Shaping a nanobody against a bacterial SnoaL-like protein

A binder has to solve a mostly nonpolar problem at this site on a bacterial SnoaL-like domain-containing protein. The surface is rich in phenylalanine, proline, alanine, valine and leucine and offers little charge, so recognition must draw on fitted shapes, exposed backbone and a few polar side chains.

Target sequence: MTSKTPAAEPNDLGKYFIERANAGDVDGLVALYEPDAVLAFPPGNLATGHAEIREVYEQFLAAAPVLTPGRQHPVLVSNDLALTASTLTTGEVAVEIARRQPDGTWLWTLDQPVLIP

Starting nanobody: EVQLVESGGGLVKPGGSLRLSCAASGFTLYFYVMAWFRQAPGKEREFVSKIEFQELPEYADSVKGRFTISRDNAKNSLYLQMNSLRAEDTAVYYCARQKGANSPGDYIWGQGTLVTVSS

Predicted complex (target, then binder):
Amino acid sequence: MTSKTPAAEPNDLGKYFIERANAGDVDGLVALYEPDAVLAFPPGNLATGHAEIREVYEQFLAAAPVLTPGRQHPVLVSNDLALTASTLTTGEVAVEIARRQPDGTWLWTLDQPVLIP
Amino acid sequence: EVQLVESGGGLVKPGGSLRLSCAASGFTLYFYVMAWFRQAPGKEREFVSKIEFQELPEYADSVKGRFTISRDNAKNSLYLQMNSLRAEDTAVYYCARQKGANSPGDYIWGQGTLVTVSS
Repeated sequence: MTSKTPAAEPNDLGKYFIERANAGDVDGLVALYEPDAVLAFPPGNLATGHAEIREVYEQFLAAAPVLTPGRQHPVLVSNDLALTASTLTTGEVAVEIARRQPDGTWLWTLDQPVLIP
Repeated sequence: EVQLVESGGGLVKPGGSLRLSCAASGFTLYFYVMAWFRQAPGKEREFVSKIEFQELPEYADSVKGRFTISRDNAKNSLYLQMNSLRAEDTAVYYCARQKGANSPGDYIWGQGTLVTVSS
């Protein structure tokens, strides 16, 4: 079952990421991204566009990870861009840029999920 | 095909150091629970250390503070830095990947590399 509920707020993206990853929903994970988005995951690898992002998440989900939500930081918004960030229990920091879509919902355009402060 | 190839074993004097390497292929190492085990002559294979996605590394009590597990995602490789080596560290060391997060204790094994600590 694929979840496609759009993100009404920028921080919905991170919430949906955790839910969809834990549910093994690769289509739902890819749906969080703009078609031309760039994902830096795993460390040292860049995936550009939905096809490459899907491939990364197919490999990631094959390991059956169980993710715990991190602490979300306040969203910074300027015009149609939002910076979202979370600190994980390990101290790792994930940072993303989301863009407001024509329908008012949000998608990630840049995603750096393993940024070590 | 999933493969794990260990290297870096050898003969070292007590108090010395060695760095073991494990080259992984057929999967993305960063996403899996990766571990080192060892088996001394006449003994059962025993846990040494593990590293996994978004968790701190774990170590057997006998090696804490002396051994360090790490990985290099660009080389898809796992490492074990062994310092302050002792005679009881003599063993064949195995690189291992847990088959999946829901299969604890079920591993894919490398061929092993021999570490001998002797005067």

Nothing here is measured: the structures and the effects on binding are a prediction model's presumably reasonable guesses. Residues are numbered sequentially along each chain, not by an antibody scheme.

In the starting model, the binder's CDR1 loop lays Tyr30 and Phe31 around target Phe41 and Pro42, rests Tyr32 on target Ala63, and hydrogen-bonds through Thr28 to target Gln59. CDR2 contributes Phe53 and Gln54, while Ala101 in CDR3 makes a backbone-to-backbone hydrogen bond with target Ala63. Each mutant is made from the running best, initially this design, and compared with it. All mutations are in the binder.

1. Tyr32Leu is strongly disfavored by the calculation. The CDR1 tyrosine rests against target Ala63, and with leucine the model finds no reliable placement for the nanobody. A flat ring may cover the alanine methyl group in a way that a branched chain cannot.

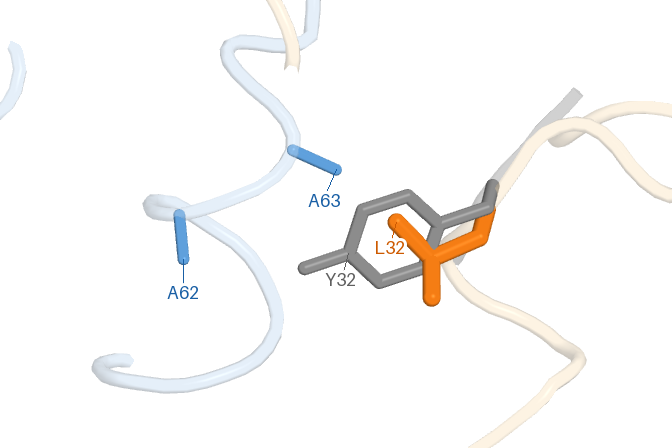
Tyr32Leu beside target Ala62 and Ala63, with the old side chain gray, the new one orange and target residues blue. In every panel, a dashed line is a polar contact in that particular model; only those that persist from model to model count as bonds in the text.

2. Thr28Ser, Phe31Trp and Ala101Leu together make predicted binding much weaker. The original residues meet target Gln59, the Phe41 and Phe60 patch, and Ala63 and Ala64, respectively. No convincing complex emerges for the mutant. The larger side chains may crowd the interface, but no single mutation can be blamed.

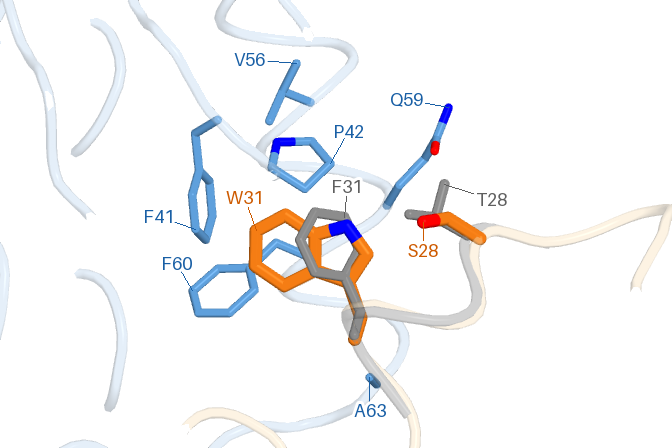
Phe31Trp and Thr28Ser, laid onto the earlier pose, near target Phe41, Gln59 and Phe60.

3. With Phe31Leu, Tyr32Arg and Ala101Arg, predicted binding is far weaker. CDR1 gives up rings that touch target Phe41, Phe60 and Ala63, and charges arrive beside a nonpolar surface. Either change could be costly, and the docking is too uncertain to reveal new contacts.

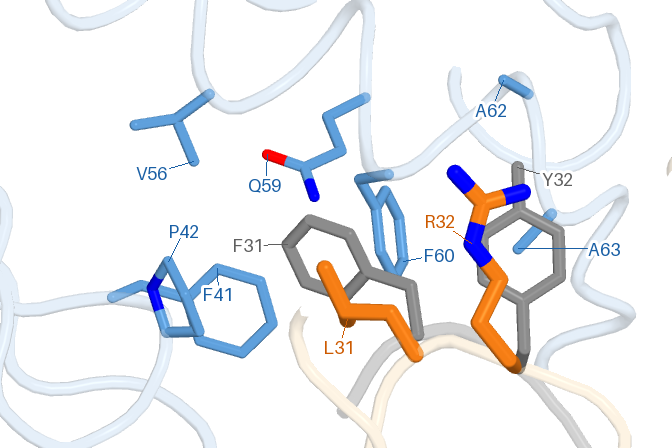
Phe31Leu and Tyr32Arg with target Phe41, Phe60 and Ala63.

4. Asn102Arg leaves predicted binding about the same. In CDR3, the asparagine only grazes target Ala64, whereas arginine reaches far enough to hydrogen-bond to the backbone of target Asn22. Binder Ala101 meanwhile loses its packing against target Ala64, which may cancel the gain. The mutation is not kept.

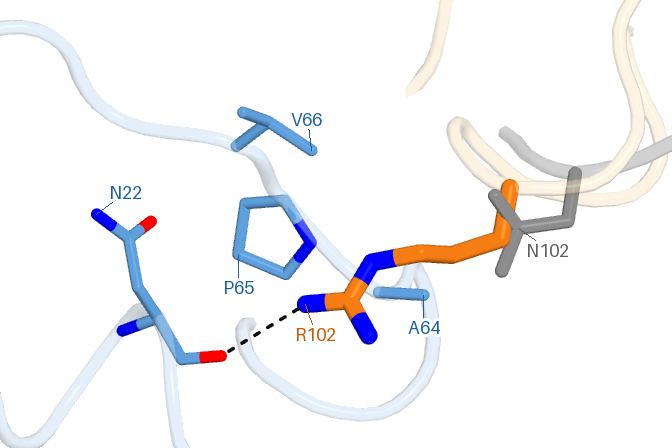
Asn102Arg with target Asn22, Ala64, Pro65 and Val66.

5. The calculation heavily disfavors Phe31Leu on its own. Phenylalanine sits among target Phe41, Pro42, Gln59 and Phe60, while the leucine mutant has no dependable binding geometry. Hydrophobicity alone seems insufficient here, probably because spanning these residues takes a broad aromatic face.

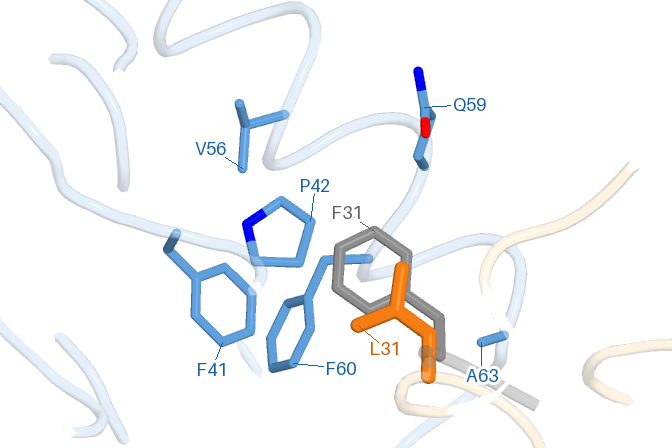
Phe31Leu among target Phe41, Pro42, Gln59 and Phe60.

6. Phe53Tyr gives much weaker predicted binding. The CDR2 phenylalanine lies against target Phe41 and Phe60, and adding a hydroxyl leaves the model unsure where the binder sits. That group may lack room, or may shed water without finding a hydrogen-bond partner. The starting design remains the running best.

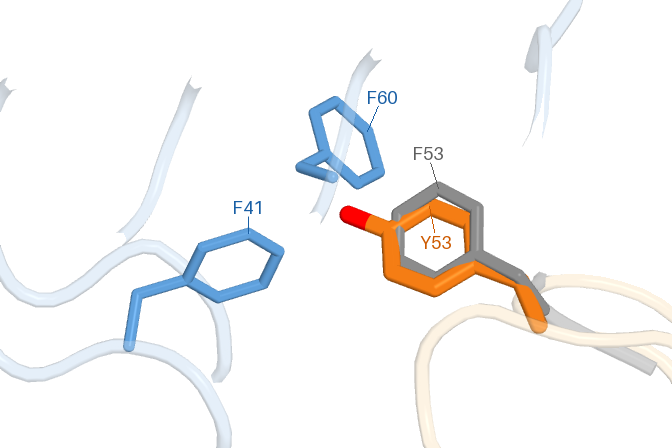
Phe53Tyr, laid onto the earlier pose, beside target Phe41 and Phe60.

7. Glu55Ser, Gly100Thr and Asn102Arg are together strongly favored by the calculation, and this mutant becomes the running best. The nanobody shifts, and Thr100 presses against target Ala63 and Ala64, where glycine only brushed Ala63. Arg102 replaces a marginal contact with hydrogen bonds to the backbone of target Asn22, Ala64 and Pro65, plus packing against Ala64 and Val66. Binder position 55 still only skims target Thr90, and binder Ala101 loses its packing on target Ala64. Since arginine alone is neutral in mutant 4, the mutations may cooperate, perhaps with threonine seating the loop.

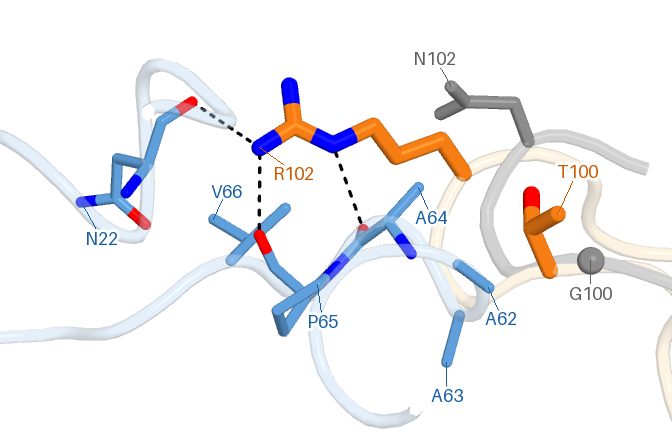
Asn102Arg and Gly100Thr with target Asn22 and the stretch from Ala62 to Val66.

8. Arg102Lys makes little difference to predicted binding, so arginine stays. In a shifted pose, lysine still lies along target Ala64 and Val66 but lacks the hydrogen bonds to the backbone. This suggests that a long, flexible, positively charged side chain matters more than those particular bonds.

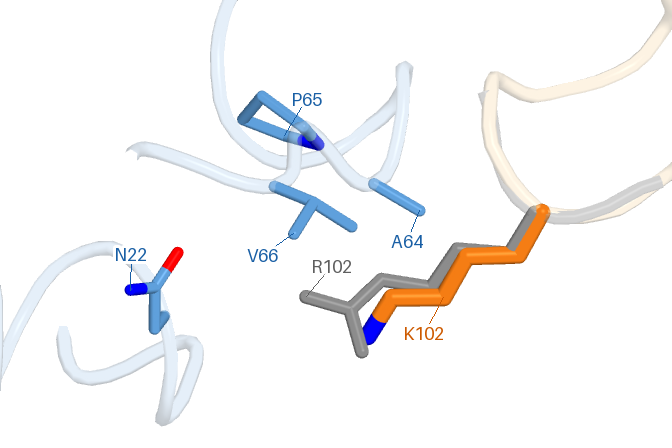
Arg102Lys near target Asn22, Ala64, Pro65 and Val66.

9. Tyr32Leu, now made alongside the revised CDR3, again leaves predicted binding far weaker. Without the ring against target Ala63, no trustworthy complex forms. The added CDR3 contacts apparently cannot make up for this change in CDR1.

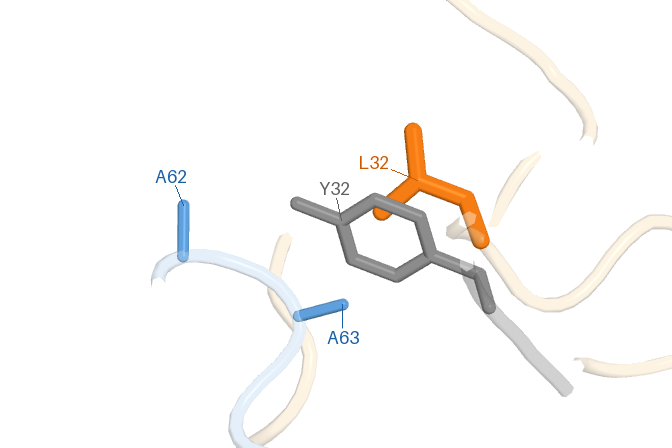
Tyr32Leu next to target Ala62 and Ala63.

10. Tyr32Ile is also sharply disfavored by the calculation. Isoleucine branches closer to the backbone than leucine, but it too leaves the binder's position unresolved. Rearranging the same aliphatic carbons does not seem to reproduce tyrosine's fit over target Ala63.

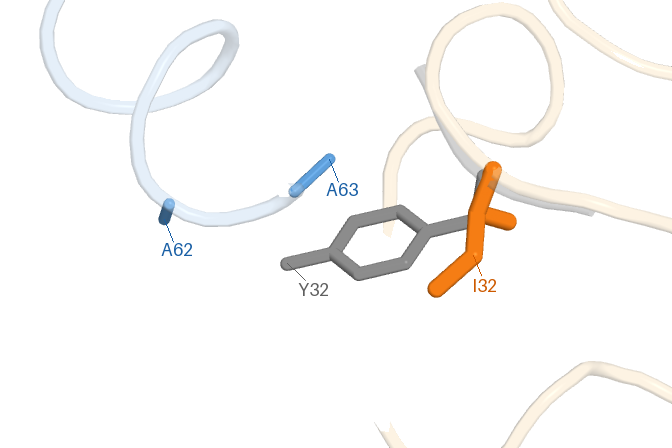
Tyr32Ile next to target Ala62 and Ala63.

11. Predicted binding is much weaker with Arg102Tyr. Arginine runs past target Ala64 and Val66 and bonds to nearby backbone, whereas the tyrosine mutant cannot be placed with confidence. A rigid, uncharged ring probably cannot follow the path open to arginine or lysine.

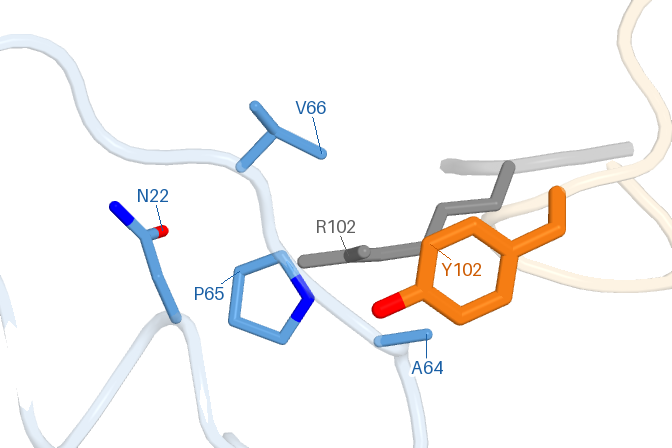
Arg102Tyr, laid onto the earlier pose, with target Asn22, Ala64, Pro65 and Val66.

12. Ser55Tyr makes predicted binding stronger and joins the running best. Serine hardly reaches target Thr90, but tyrosine, as the pose adjusts, hydrogen-bonds to the backbone of target Val66. Its length plausibly lets CDR2 bridge a gap that a short side chain leaves open.

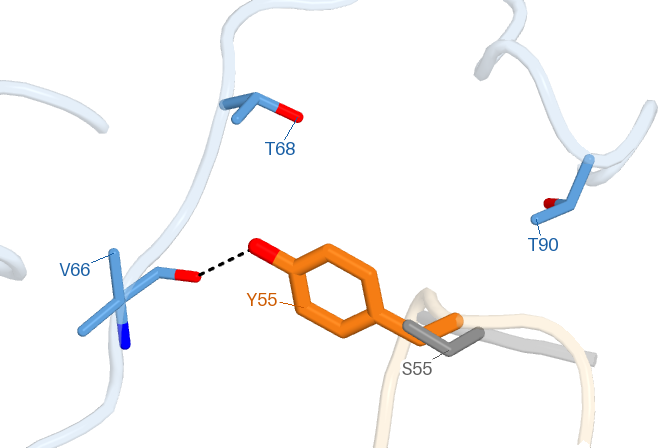
Ser55Tyr with target Val66, Thr68 and Thr90.

13. The calculation favors Phe53Ile, which is carried forward. Isoleucine keeps the contacts with target Phe41 and Phe60 and gives up the one that phenylalanine now makes with target Leu67. Next door, binder Gln54 gains a hydrogen bond to the backbone of target Thr68. A compact nonpolar residue may let the loop settle, a reading that also fits the result for the larger, more polar tyrosine.

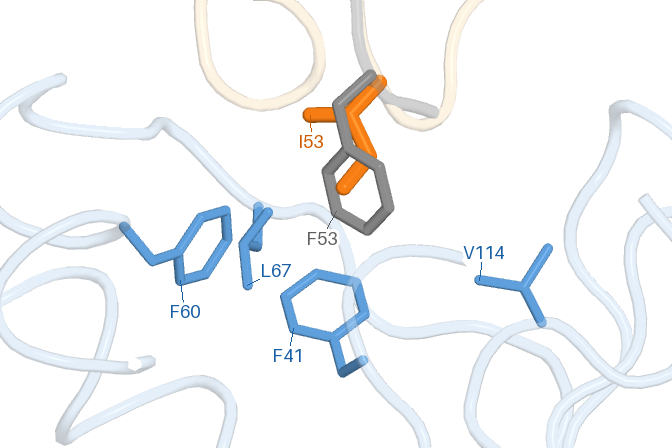
Phe53Ile among target Phe41, Phe60, Leu67 and Val114.

14. Combining Gln54Gly, Leu56Pro and Thr100Ser leads to far weaker predicted binding. Glycine loses glutamine's packing on target Leu67 and Leu88 and its bond to Thr68, merely grazing Thr90 and Glu92. Proline has no consistent contact where leucine met target Thr90, and serine scarcely reaches target Ala63 and Ala64. Binder Ile53 also comes away from target Phe41. Lost packing is a likely cause, though each mutation's share is unknown.

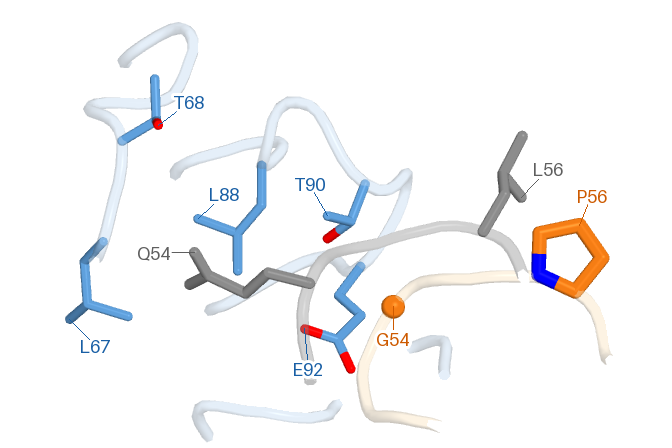
Gln54Gly and Leu56Pro with target Leu67, Thr68, Leu88, Thr90 and Glu92.

15. Arg102Asn, a return to the starting residue, is strongly disfavored by the calculation. Arginine's hydrogen bonds and packing give way to a faint touch on target Ala64, and binder Thr100 loses its own hold on that alanine. The reverse exchange is neutral in mutant 4, so the value of a long side chain here appears to depend on the surrounding design.

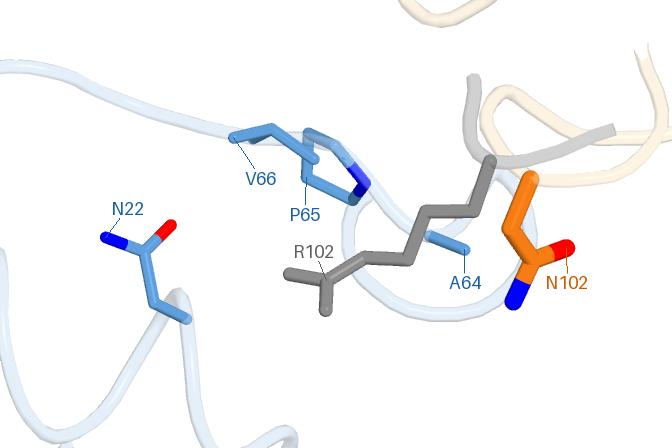
Arg102Asn near target Asn22, Ala64, Pro65 and Val66.

16. For Tyr30Lys, predicted binding is much weaker. The CDR1 tyrosine covers target Phe41, Pro42 and Pro43, and the lysine mutant has no well-defined docking. Aromatic faces stack well against proline rings, and a flexible charged chain is probably a poor substitute.

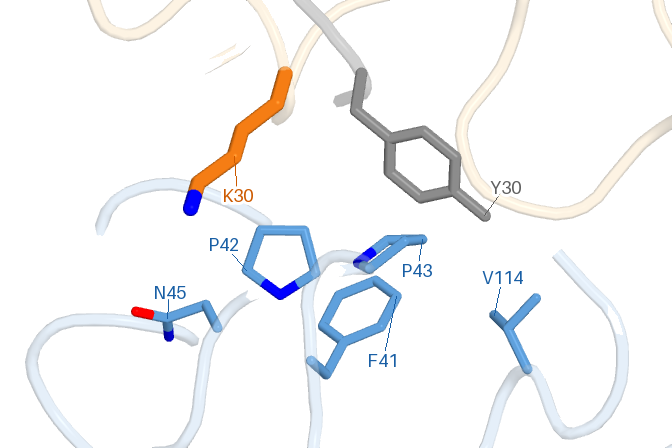
Tyr30Lys beside target Phe41, Pro42 and Pro43.

17. Phe31Tyr is neither favored nor disfavored by the calculation, and phenylalanine stays. Tyrosine preserves the contacts with target Phe41, Pro42, Gln59 and Phe60. Set beside the leucine result, this points to the ring as the useful feature, with room for a hydroxyl.

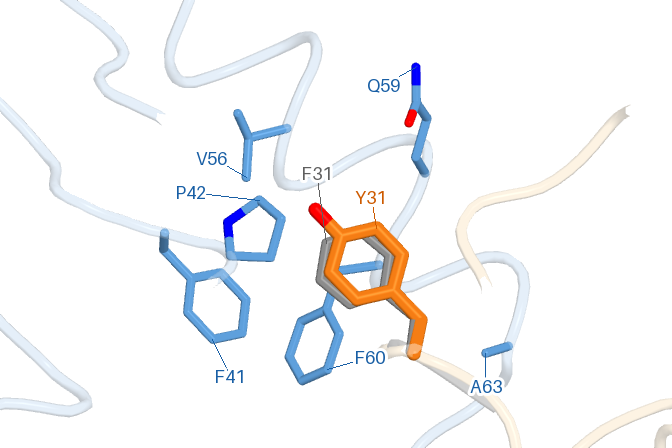
Phe31Tyr among target Phe41, Pro42, Gln59 and Phe60.

18. Tyr32Val makes predicted binding far weaker. Valine only just reaches target Ala63, and the loss spreads to CDR3: Thr100 no longer rests on target Ala63 and Ala64, and Arg102 loses its bond to target Asn22. Tyrosine may therefore brace the neighboring loop as well as touch the target, which could also explain the leucine and isoleucine results.

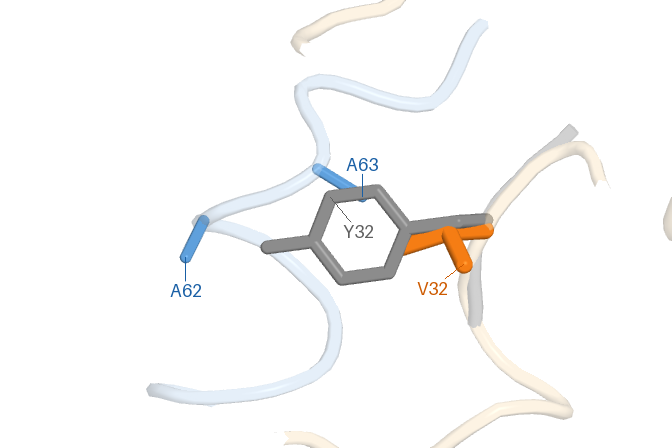
Tyr32Val next to target Ala62 and Ala63.

The best design overall is mutant 13, which carries Phe53Ile, Glu55Tyr, Gly100Thr and Asn102Arg relative to the start. Its predicted binding is far stronger than the starting design's, and its interface is modelled with confidence. In this model, binder Tyr55 hydrogen-bonds to target Thr68 rather than Val66.

Final sequence: EVQLVESGGGLVKPGGSLRLSCAASGFTLYFYVMAWFRQAPGKEREFVSKIEIQYLPEYADSVKGRFTISRDNAKNSLYLQMNSLRAEDTAVYYCARQKTARSPGDYIWGQGTLVTVSS

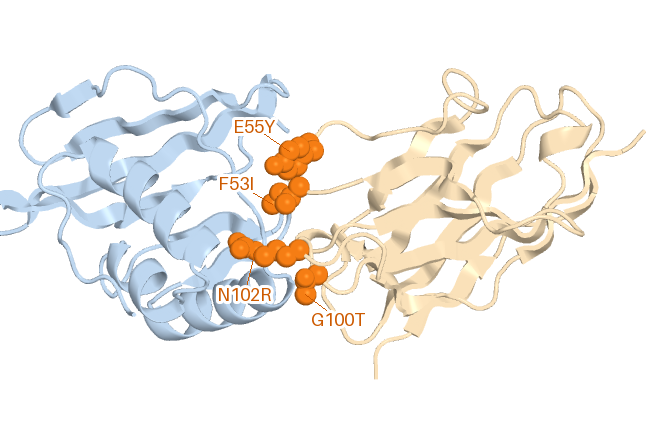
The final complex, with the target pale blue, the binder pale orange and side chains that differ from the start as orange spheres.

Against this target, the predictions favor an aromatic CDR1: tyrosine at position 30 over target Phe41, Pro42 and Pro43, phenylalanine or tyrosine at 31 against target Phe41 and Phe60, and tyrosine at 32 on target Ala63. In CDR2 they favor a compact, nonpolar isoleucine at 53 and a far-reaching, hydrogen-bonding tyrosine at 55. In CDR3 they favor a long, flexible arginine or lysine at 102, lying along target Ala64 and Val66. Binder Gln54, Leu56 and Thr100 supply further packing, and Thr28 and Ala101 supply hydrogen bonds, although none of these is tested alone.

The calculation argues against aliphatic or charged replacements for the CDR1 rings, tyrosine at 53, a short or aromatic residue at 102 in the remodelled loop, and trimming several contact residues at once. Overall, it favors closely fitted cover for the target's nonpolar surface, bordered by side chains long enough to reach its exposed backbone.